# Nanobody swaps against a Sulfitobacter indolifex FadR/GntR regulator

Target, a FadR/GntR family transcriptional regulator (possibly one domain of it): MTSTERRRLLKQTIVARRGVEIMIAELAVAEATDAALDGVESYLKHADSDLVRTKLAHAIDLEFEKKVAWATGNPYVAALQDEAHRYFRAVWEAEKIMPHSADVRSAQHWEILASLRARDSKRAVELMTAHLDAQGLGNNPSN

Starting nanobody, numbered sequentially along the chain rather than by an antibody scheme: EVQLVESGGGLVQAGGSLRLSCVASGIPVSELHVAWYRQPPGNERDWVATIIRNNINYADSVKGRFTVSRDNAKNTLYLQMNSLEPEDTATYYCWDARNNIWGQGTLVTVSS

This is the structural model for those sequences.
Amino acid sequence: MTSTERRRLLKQTIVARRGVEIMIAELAVAEATDAALDGVESYLKHADSDLVRTKLAHAIDLEFEKKVAWATGNPYVAALQDEAHRYFRAVWEAEKIMPHSADVRSAQHWEILASLRARDSKRAVELMTAHLDAQGLGNNPSN
Amino acid sequence: EVQLVESGGGLVQAGGSLRLSCVASGIPVSELHVAWYRQPPGNERDWVATIIRNNINYADSVKGRFTVSRDNAKNTLYLQMNSLEPEDTATYYCWDARNNIWGQGTLVTVSS
Repeated sequence: MTSTERRRLLKQTIVARRGVEIMIAELAVAEATDAALDGVESYLKHADSDLVRTKLAHAIDLEFEKKVAWATGNPYVAALQDEAHRYFRAVWEAEKIMPHSADVRSAQHWEILASLRARDSKRAVELMTAHLDAQGLGNNPSN
Repeated sequence: EVQLVESGGGLVQAGGSLRLSCVASGIPVSELHVAWYRQPPGNERDWVATIIRNNINYADSVKGRFTVSRDNAKNTLYLQMNSLEPEDTATYYCWDARNNIWGQGTLVTVSS
């Protein structure tokens, strides 16, 4: 498979992910209990540790999105997300795209969580969309 | 026990400025993940700005006009609002996202 073909497939996987992740963000605003969101927060605190940040410096991290999906309490949307993540990761890793810095990812994740706790659907959708677009571009627009 | 108290609202003419304060107690302001929200009369709450550690983001409608800052010595967050427009009329709230604590709100009225 050529690099041009892989880039095209990557864009197609991002389109599929956008639909699933936006649905999950909206569902989390409506359905995730504050207790479930505490679990997402616990993950973010763990991910911000110096040890974990070092391990994630050069790899795509989809665990935050998984925690959000499970916080909805809906195993069917989590299963759809798993499928979308598998397709995206396979192409993304083959392209060897450099991920954004851990600090940028962390700030984006915390802001998404804040929007879920505020029950602000419009903000949650905007933030998730921007986060997915940044992941698809990798480190291209920012270094 | 965390509490947030807003102040500084009032009546201002279009083009004018106001600075809102959000005084925190029970936790250092440097540890808060804070958003400012506003609720226009008869409408839903709208996100205005977020400050999380060293990252600050603004709604497009207020970018370039509003500025968020922290004063750790006074344990206070500020929202500086410049070039105010009648559409900025709302009750403004500071909100601690981590503890899900809302302030009481402070009313800002911008007259034409």

The site was mostly helical, centred on the target's stretch from D103 to R123, with K45 and D48 alongside. The binder's CDR1 met target W110, its CDR2 lay around target A107 and E111, and its CDR3 covered target A114 to A118. From the binder's framework, Y37 packed on target A118 and hydrogen-bonded to the loop residue D120, while W47 rested on target R123.

All structures and effects on binding here were computed, so they are plausible guesses rather than measurements. Each variant was made from the working design, the best so far, and compared with it.

## W95E

The W95E variant was scored against the starting design, and its predicted binding was judged worse. In CDR3, W95 had lain across target A114, R117 and A118; with glutamate, the binder could not be placed reliably. The small alanines probably need a broad nonpolar cover, which a carboxylate cannot supply even with an arginine nearby.

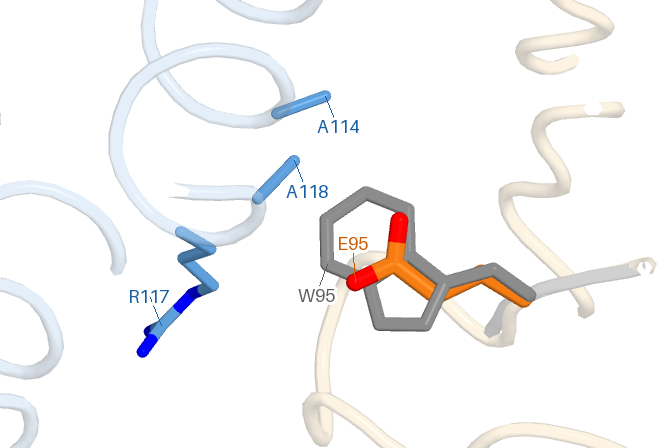
W95E laid onto the earlier design's pose by target A114, R117 and A118, with the old side chain gray, the new one orange and the target's residues blue. Only one of the repeated predictions is pictured each time, with dashes for its possible hydrogen bonds; the text counts only contacts that most of the models share.

## N57P

The binder bearing N57P was predicted to engage the target less tightly than the working design. N57, in CDR2, had packed against target E111 and hydrogen-bonded to it. The variant had no dependable pose. Proline cannot donate that bond and also constrains the backbone, and either could account for the loss.

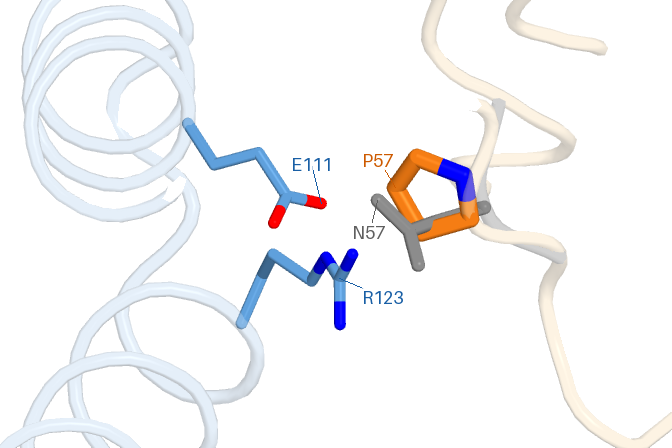
N57P beside target E111 and R123.

## I52K/R53L

After I52K/R53L, the binder was expected to lose affinity. In CDR2, I52 had packed on target W110 and E111, while R53 made a salt bridge to target D48 and a hydrogen bond to S106. The variant's placement was uncertain. The pair added charge at a packing position and removed it from a polar one, but their separate effects were unknown.

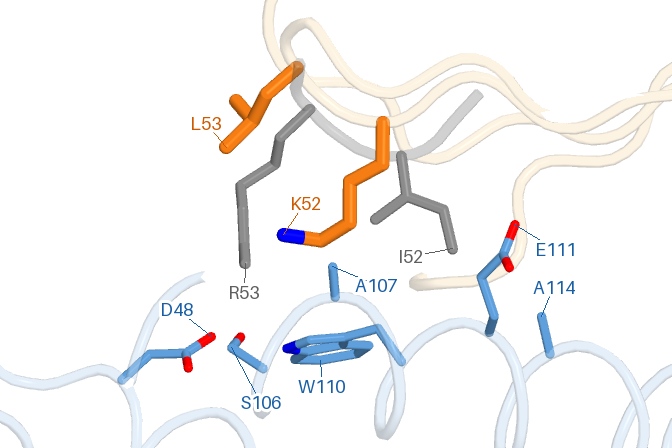
I52K/R53L near target D48, S106, W110 and E111.

## R53S

The R53S swap compromised predicted affinity and left no convincing pose. Serine is polar, but it is uncharged and probably too short to reach target D48 and S106. Like the leucine tried here, it lacks arginine's combination of length, charge and hydrogen-bond donors.

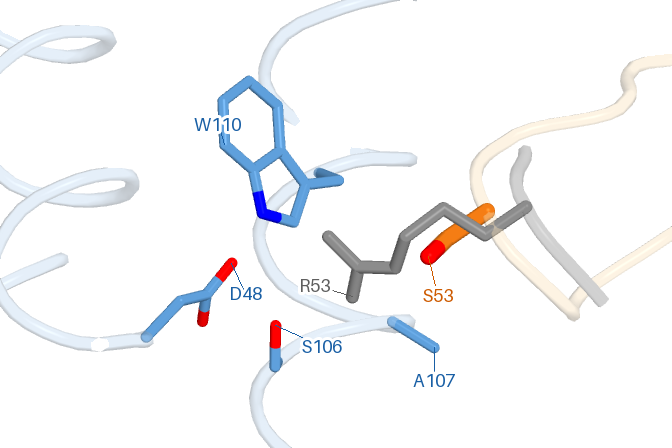
R53S near target D48 and S106.

## A97F

Scored against the working design, the A97F variant was judged better in predicted binding. A97, in CDR3, had touched only target A114, whereas phenylalanine reached W110 as well. The larger ring plausibly filled spare room against this nonpolar patch.

The binder's CDR2 contacts shifted too. T50 gained a hydrogen bond to target E111, and I52 moved from target W110 and E111 to A107. R53 lost its salt bridge to target D48 and gained a hydrogen bond to the backbone of D103. F97 was carried forward.

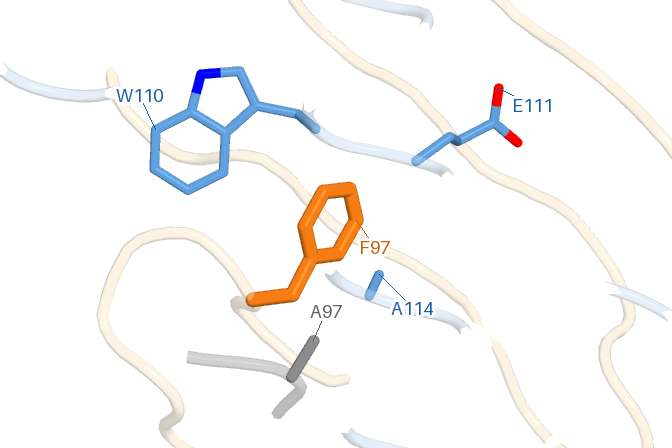
A97F by target W110, E111 and A114.

## T50L

The binder bearing T50L was modelled as engaging the target far less tightly than the working design. T50, in CDR2, had both packed on target E111 and hydrogen-bonded to it; with leucine, no reliable complex emerged. A bulkier side chain without a hydroxyl probably crowded the glutamate while depriving it of a polar partner.

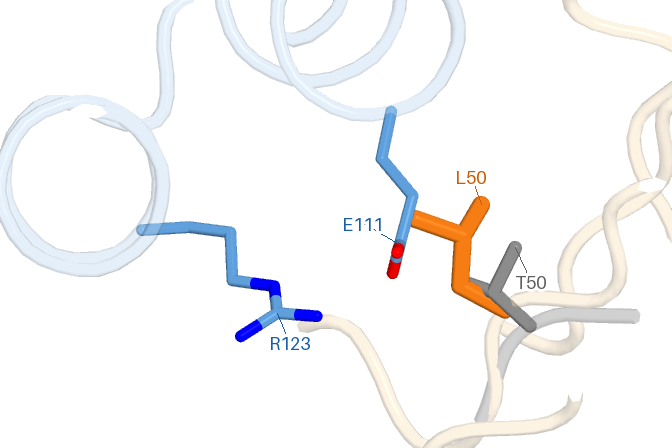
T50L laid onto the earlier design's pose, by target E111 and R123.

## F97K

After F97K, the binder showed a large predicted loss in affinity, and its position on the target became uncertain. Lysine replaced the ring that had rested on target W110 and A114 with a flexible, charged chain. That patch seemed to favor a flat nonpolar partner, despite the acidic E111 next door.

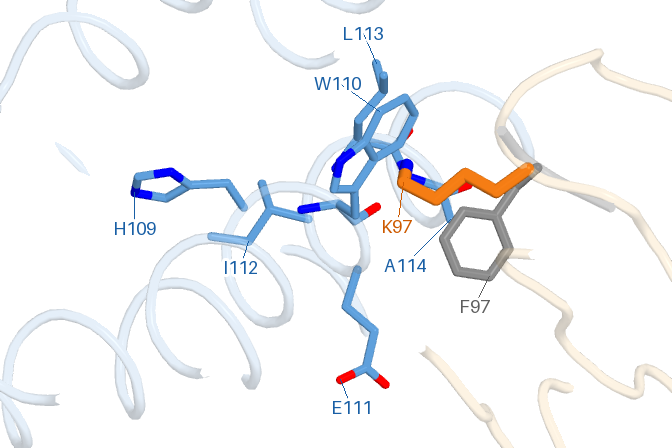
F97K laid onto the earlier design's pose, by target W110, E111 and A114.

## I52P

The I52P swap severely compromised predicted affinity. I52 had packed on target A107, and the proline variant could not be docked with confidence. Proline offers less reach and removes a backbone NH, so it may have distorted the stretch of CDR2 that also carries T50 and R53.

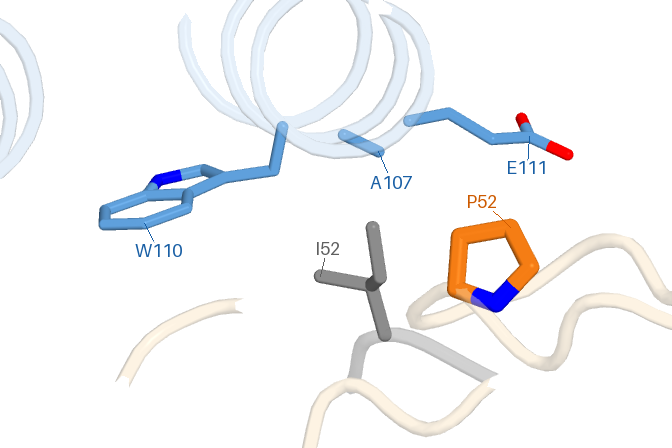
I52P near target A107, W110 and E111.

## N55R/R98K

The N55R/R98K variant was judged to have better predicted binding than the working design. In CDR2, N55 had hydrogen-bonded to target D103 and packed on A107, whereas R55 only grazed target V104 and A107. In CDR3, K98 kept the packing on target W110 but lacked the backbone hydrogen bond that R98 had made to target K45.

The binder also lost the hydrogen bond from T50 to target E111 and a salt bridge that R53 had been making to target D103. These contacts did not explain the gain, and neither swap could be credited alone. Both were carried forward.

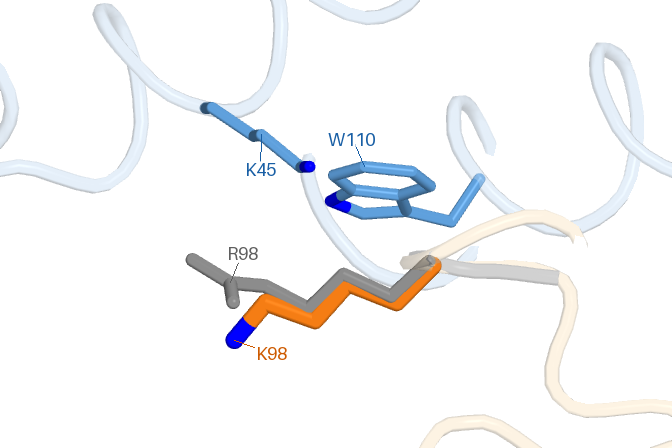
The R98K swap by target K45 and W110.

## R55S/K98R

The binder bearing R55S/K98R was expected to engage the target much less tightly than the working design. The light touch of R55 on target V104 and A107, and the packing of K98 on target W110, gave way to an unreliable pose. Because the earlier A97F design had accommodated R98, suspicion fell on S55, although it was not tested alone.

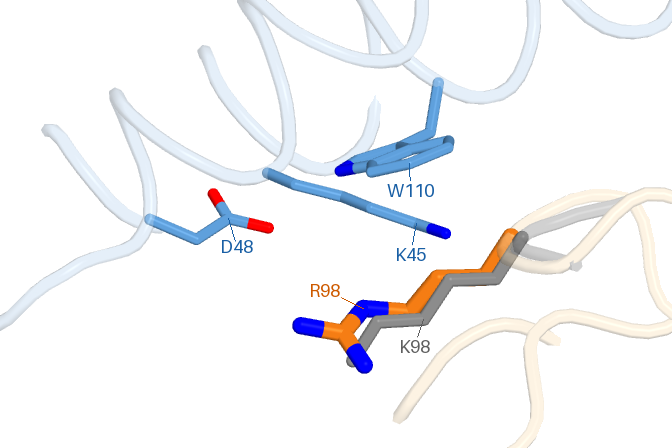
The K98R swap by target K45, D48 and W110.

## I52V/F97Y/K98Y

After I52V/F97Y/K98Y, computed affinity fell steeply and no trustworthy pose remained. The swaps shortened the side chain on target A107, added a hydroxyl to the ring on target W110 and A114, and replaced the lysine on W110 with a bulky neutral ring. Lost packing or crowding could have been responsible, but no single swap could be blamed.

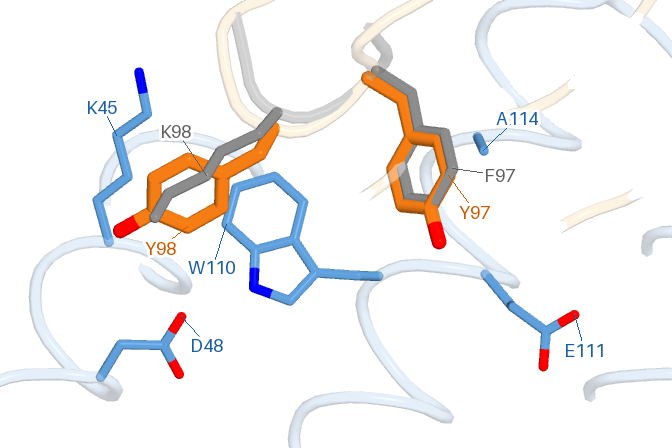
The F97Y and K98Y swaps around target K45, W110 and A114.

## K98E

The K98E swap sharply compromised predicted affinity. Glutamate still packed on target W110 and added contact with target K45. The binder's R53 regained its salt bridge to target D48 and lost its hydrogen bond to the D103 backbone.

These changes did not account for so large a drop. One possibility is that a cation suits the electron-rich face of target W110, and the nearby acidic D48, better than an anion does.

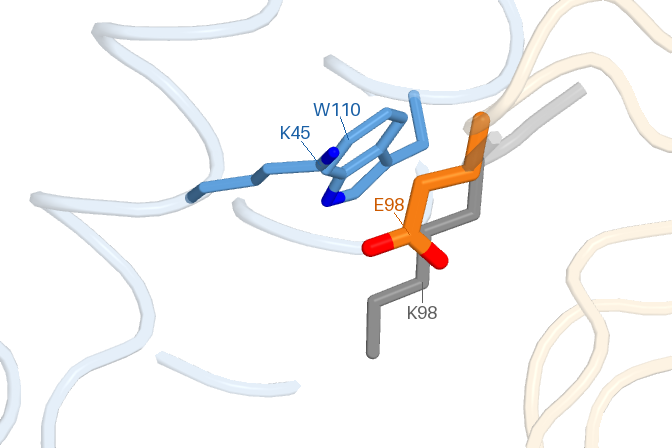
K98E by target K45 and W110.

## H33N

Set against the working design, the H33N variant was judged far worse in predicted binding. H33, in CDR1, had packed its ring on target W110; with asparagine, the binder found no well-defined position. A small polar amide probably covered the indole too poorly.

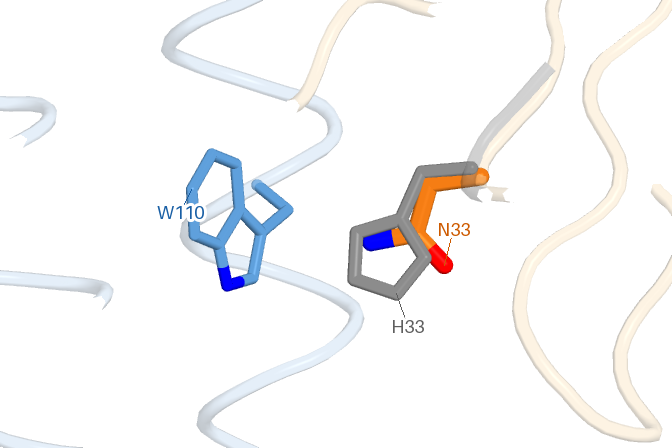
H33N beside target W110.

## H33F

The binder bearing H33F was predicted to engage the target more tightly than the working design. Phenylalanine kept the contact with target W110. Elsewhere, the binder's R53 gained the salt bridge to target D48, and its N100 no longer packed on target R117. Together with H33N, this suggested that W110 favors a ring here, preferably a nonpolar one. F33 was carried forward.

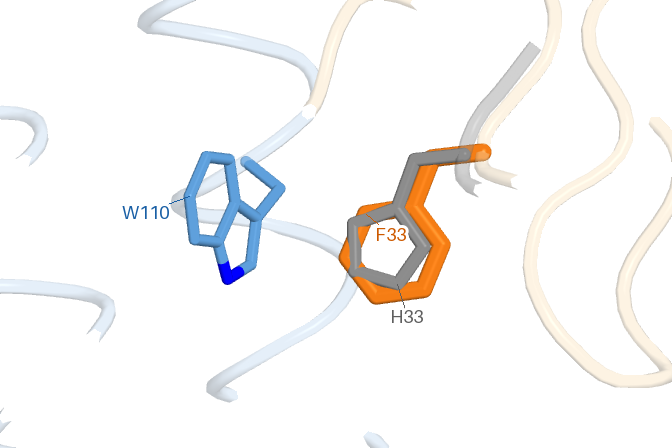
H33F beside target W110.

## I52P/F97L/N100Y

After I52P/F97L/N100Y, the binder was expected to show a large loss in affinity, and its pose was unresolved. I52 had by now been packing on target A107 and W110, and F97 on target W110 and A114, while N100 in CDR3 only brushed target R117. I52P had already been very damaging alone and may have sufficed, so little could be learned about the other two swaps.

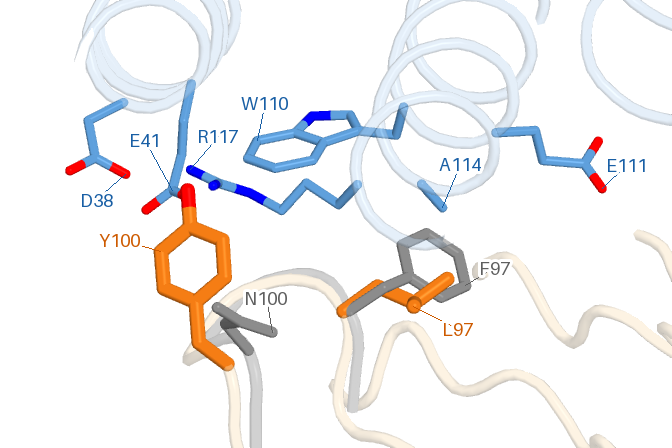
The F97L and N100Y swaps laid onto the earlier design's pose, near target W110, A114 and R117.

## F33L/I52M

The F33L/I52M pair heavily compromised predicted affinity, leaving no credible pose. F33 had rested on target W110, and I52 on target A107 and W110. Both replacements were hydrophobic, but leucine lacks a flat ring and methionine is unbranched and flexible. Shape therefore seemed to matter here, though the two effects could not be separated.

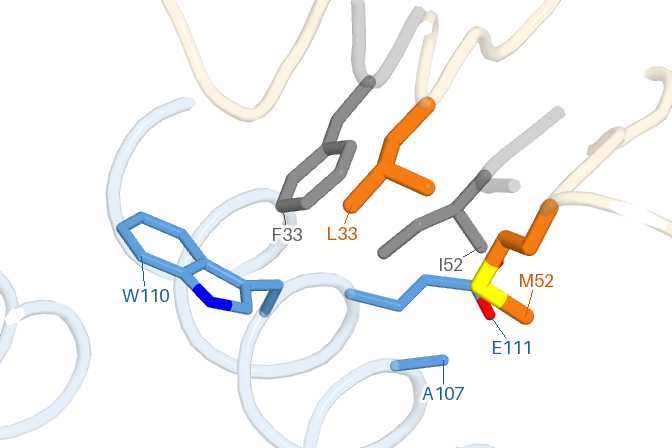
F33L/I52M near target A107, W110 and E111.

## N100R

The N100R variant was judged about equal to the working design in predicted binding. Where N100 had only skimmed target R117, arginine packed on it and formed salt bridges to target D38 and E41. Repulsion from the like-charged R117 may have offset those attractions. The working design kept N100.

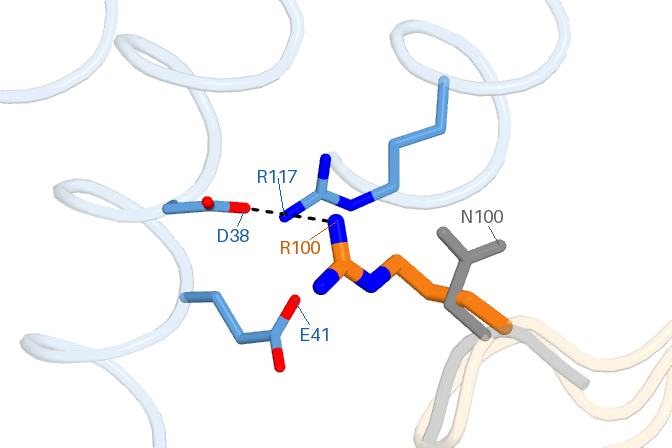
N100R among target D38, E41 and R117.

## N54S/I56L/K98R

The binder bearing N54S/I56L/K98R was modelled as engaging the target more tightly than the working design. Positions 54 and 56, in CDR2, made no consistent target contact before or after, and R98 packed on target W110 as K98 had. The contacts did not explain the gain; a subtle change in loop shape was possible, but no swap was isolated. All three were kept.

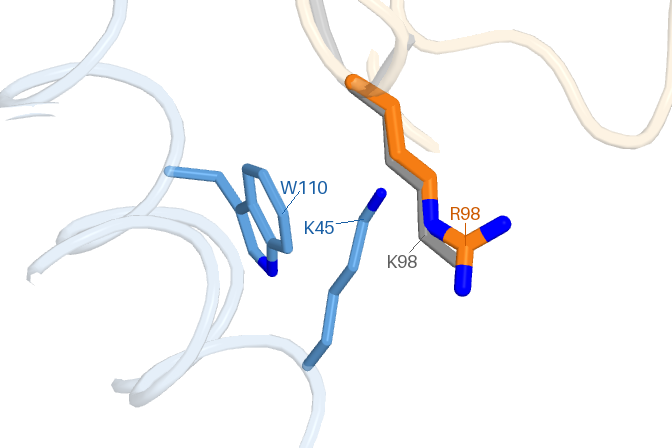
The K98R swap by target K45 and W110.

## The resulting design

The N54S/I56L/K98R variant was the best overall: EVQLVESGGGLVQAGGSLRLSCVASGIPVSELFVAWYRQPPGNERDWVATIIRSRLNYADSVKGRFTVSRDNAKNTLYLQMNSLEPEDTATYYCWDFRNNIWGQGTLVTVSS

It differed from the start by H33F/N54S/N55R/I56L/A97F, with position 98 back at arginine. Its predicted binding was far better than that of the starting design, and its interface was modelled with confidence.

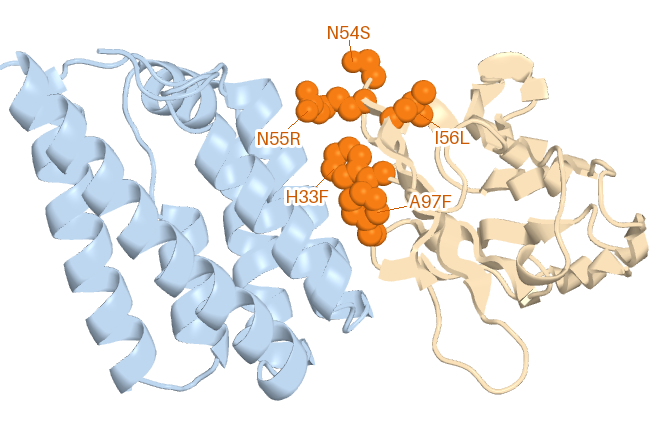
The whole final complex, with the target pale blue, the binder pale orange and the side chains that differ from the start as orange spheres.

## What the target wants from a binder

The predictions favored aromatic cover for the target's nonpolar helix face. Binder F33 and F97 both met target W110, with F97 extending to A114, and binder W95 covered target A114, R117 and A118. Binder I52 packed on target A107, W110 and E111; every variant that replaced it fared worse, though only proline was tested alone. At binder position 98, also against W110, arginine and lysine each featured in improved designs.

Around this core, the predictions favored polar partners: a small T50 and a hydrogen-bonding N57 at target E111, and a long, positive R53 reaching target D48 and S106. Framework Y37 and W47 maintained their contacts with target A118, D120 and R123 but were never varied. The binder's S54, R55 and L56 arrived in combined swaps, so their individual value remained unknown.

The predictions disfavored glutamate at binder positions 95 and 98, lysine at 97, a small amide at 33, leucine at 50, serine at 53, and proline at 52 or 57. Extra salt bridges were no guarantee of improvement: those from position 100, beside target R117, brought no computed gain.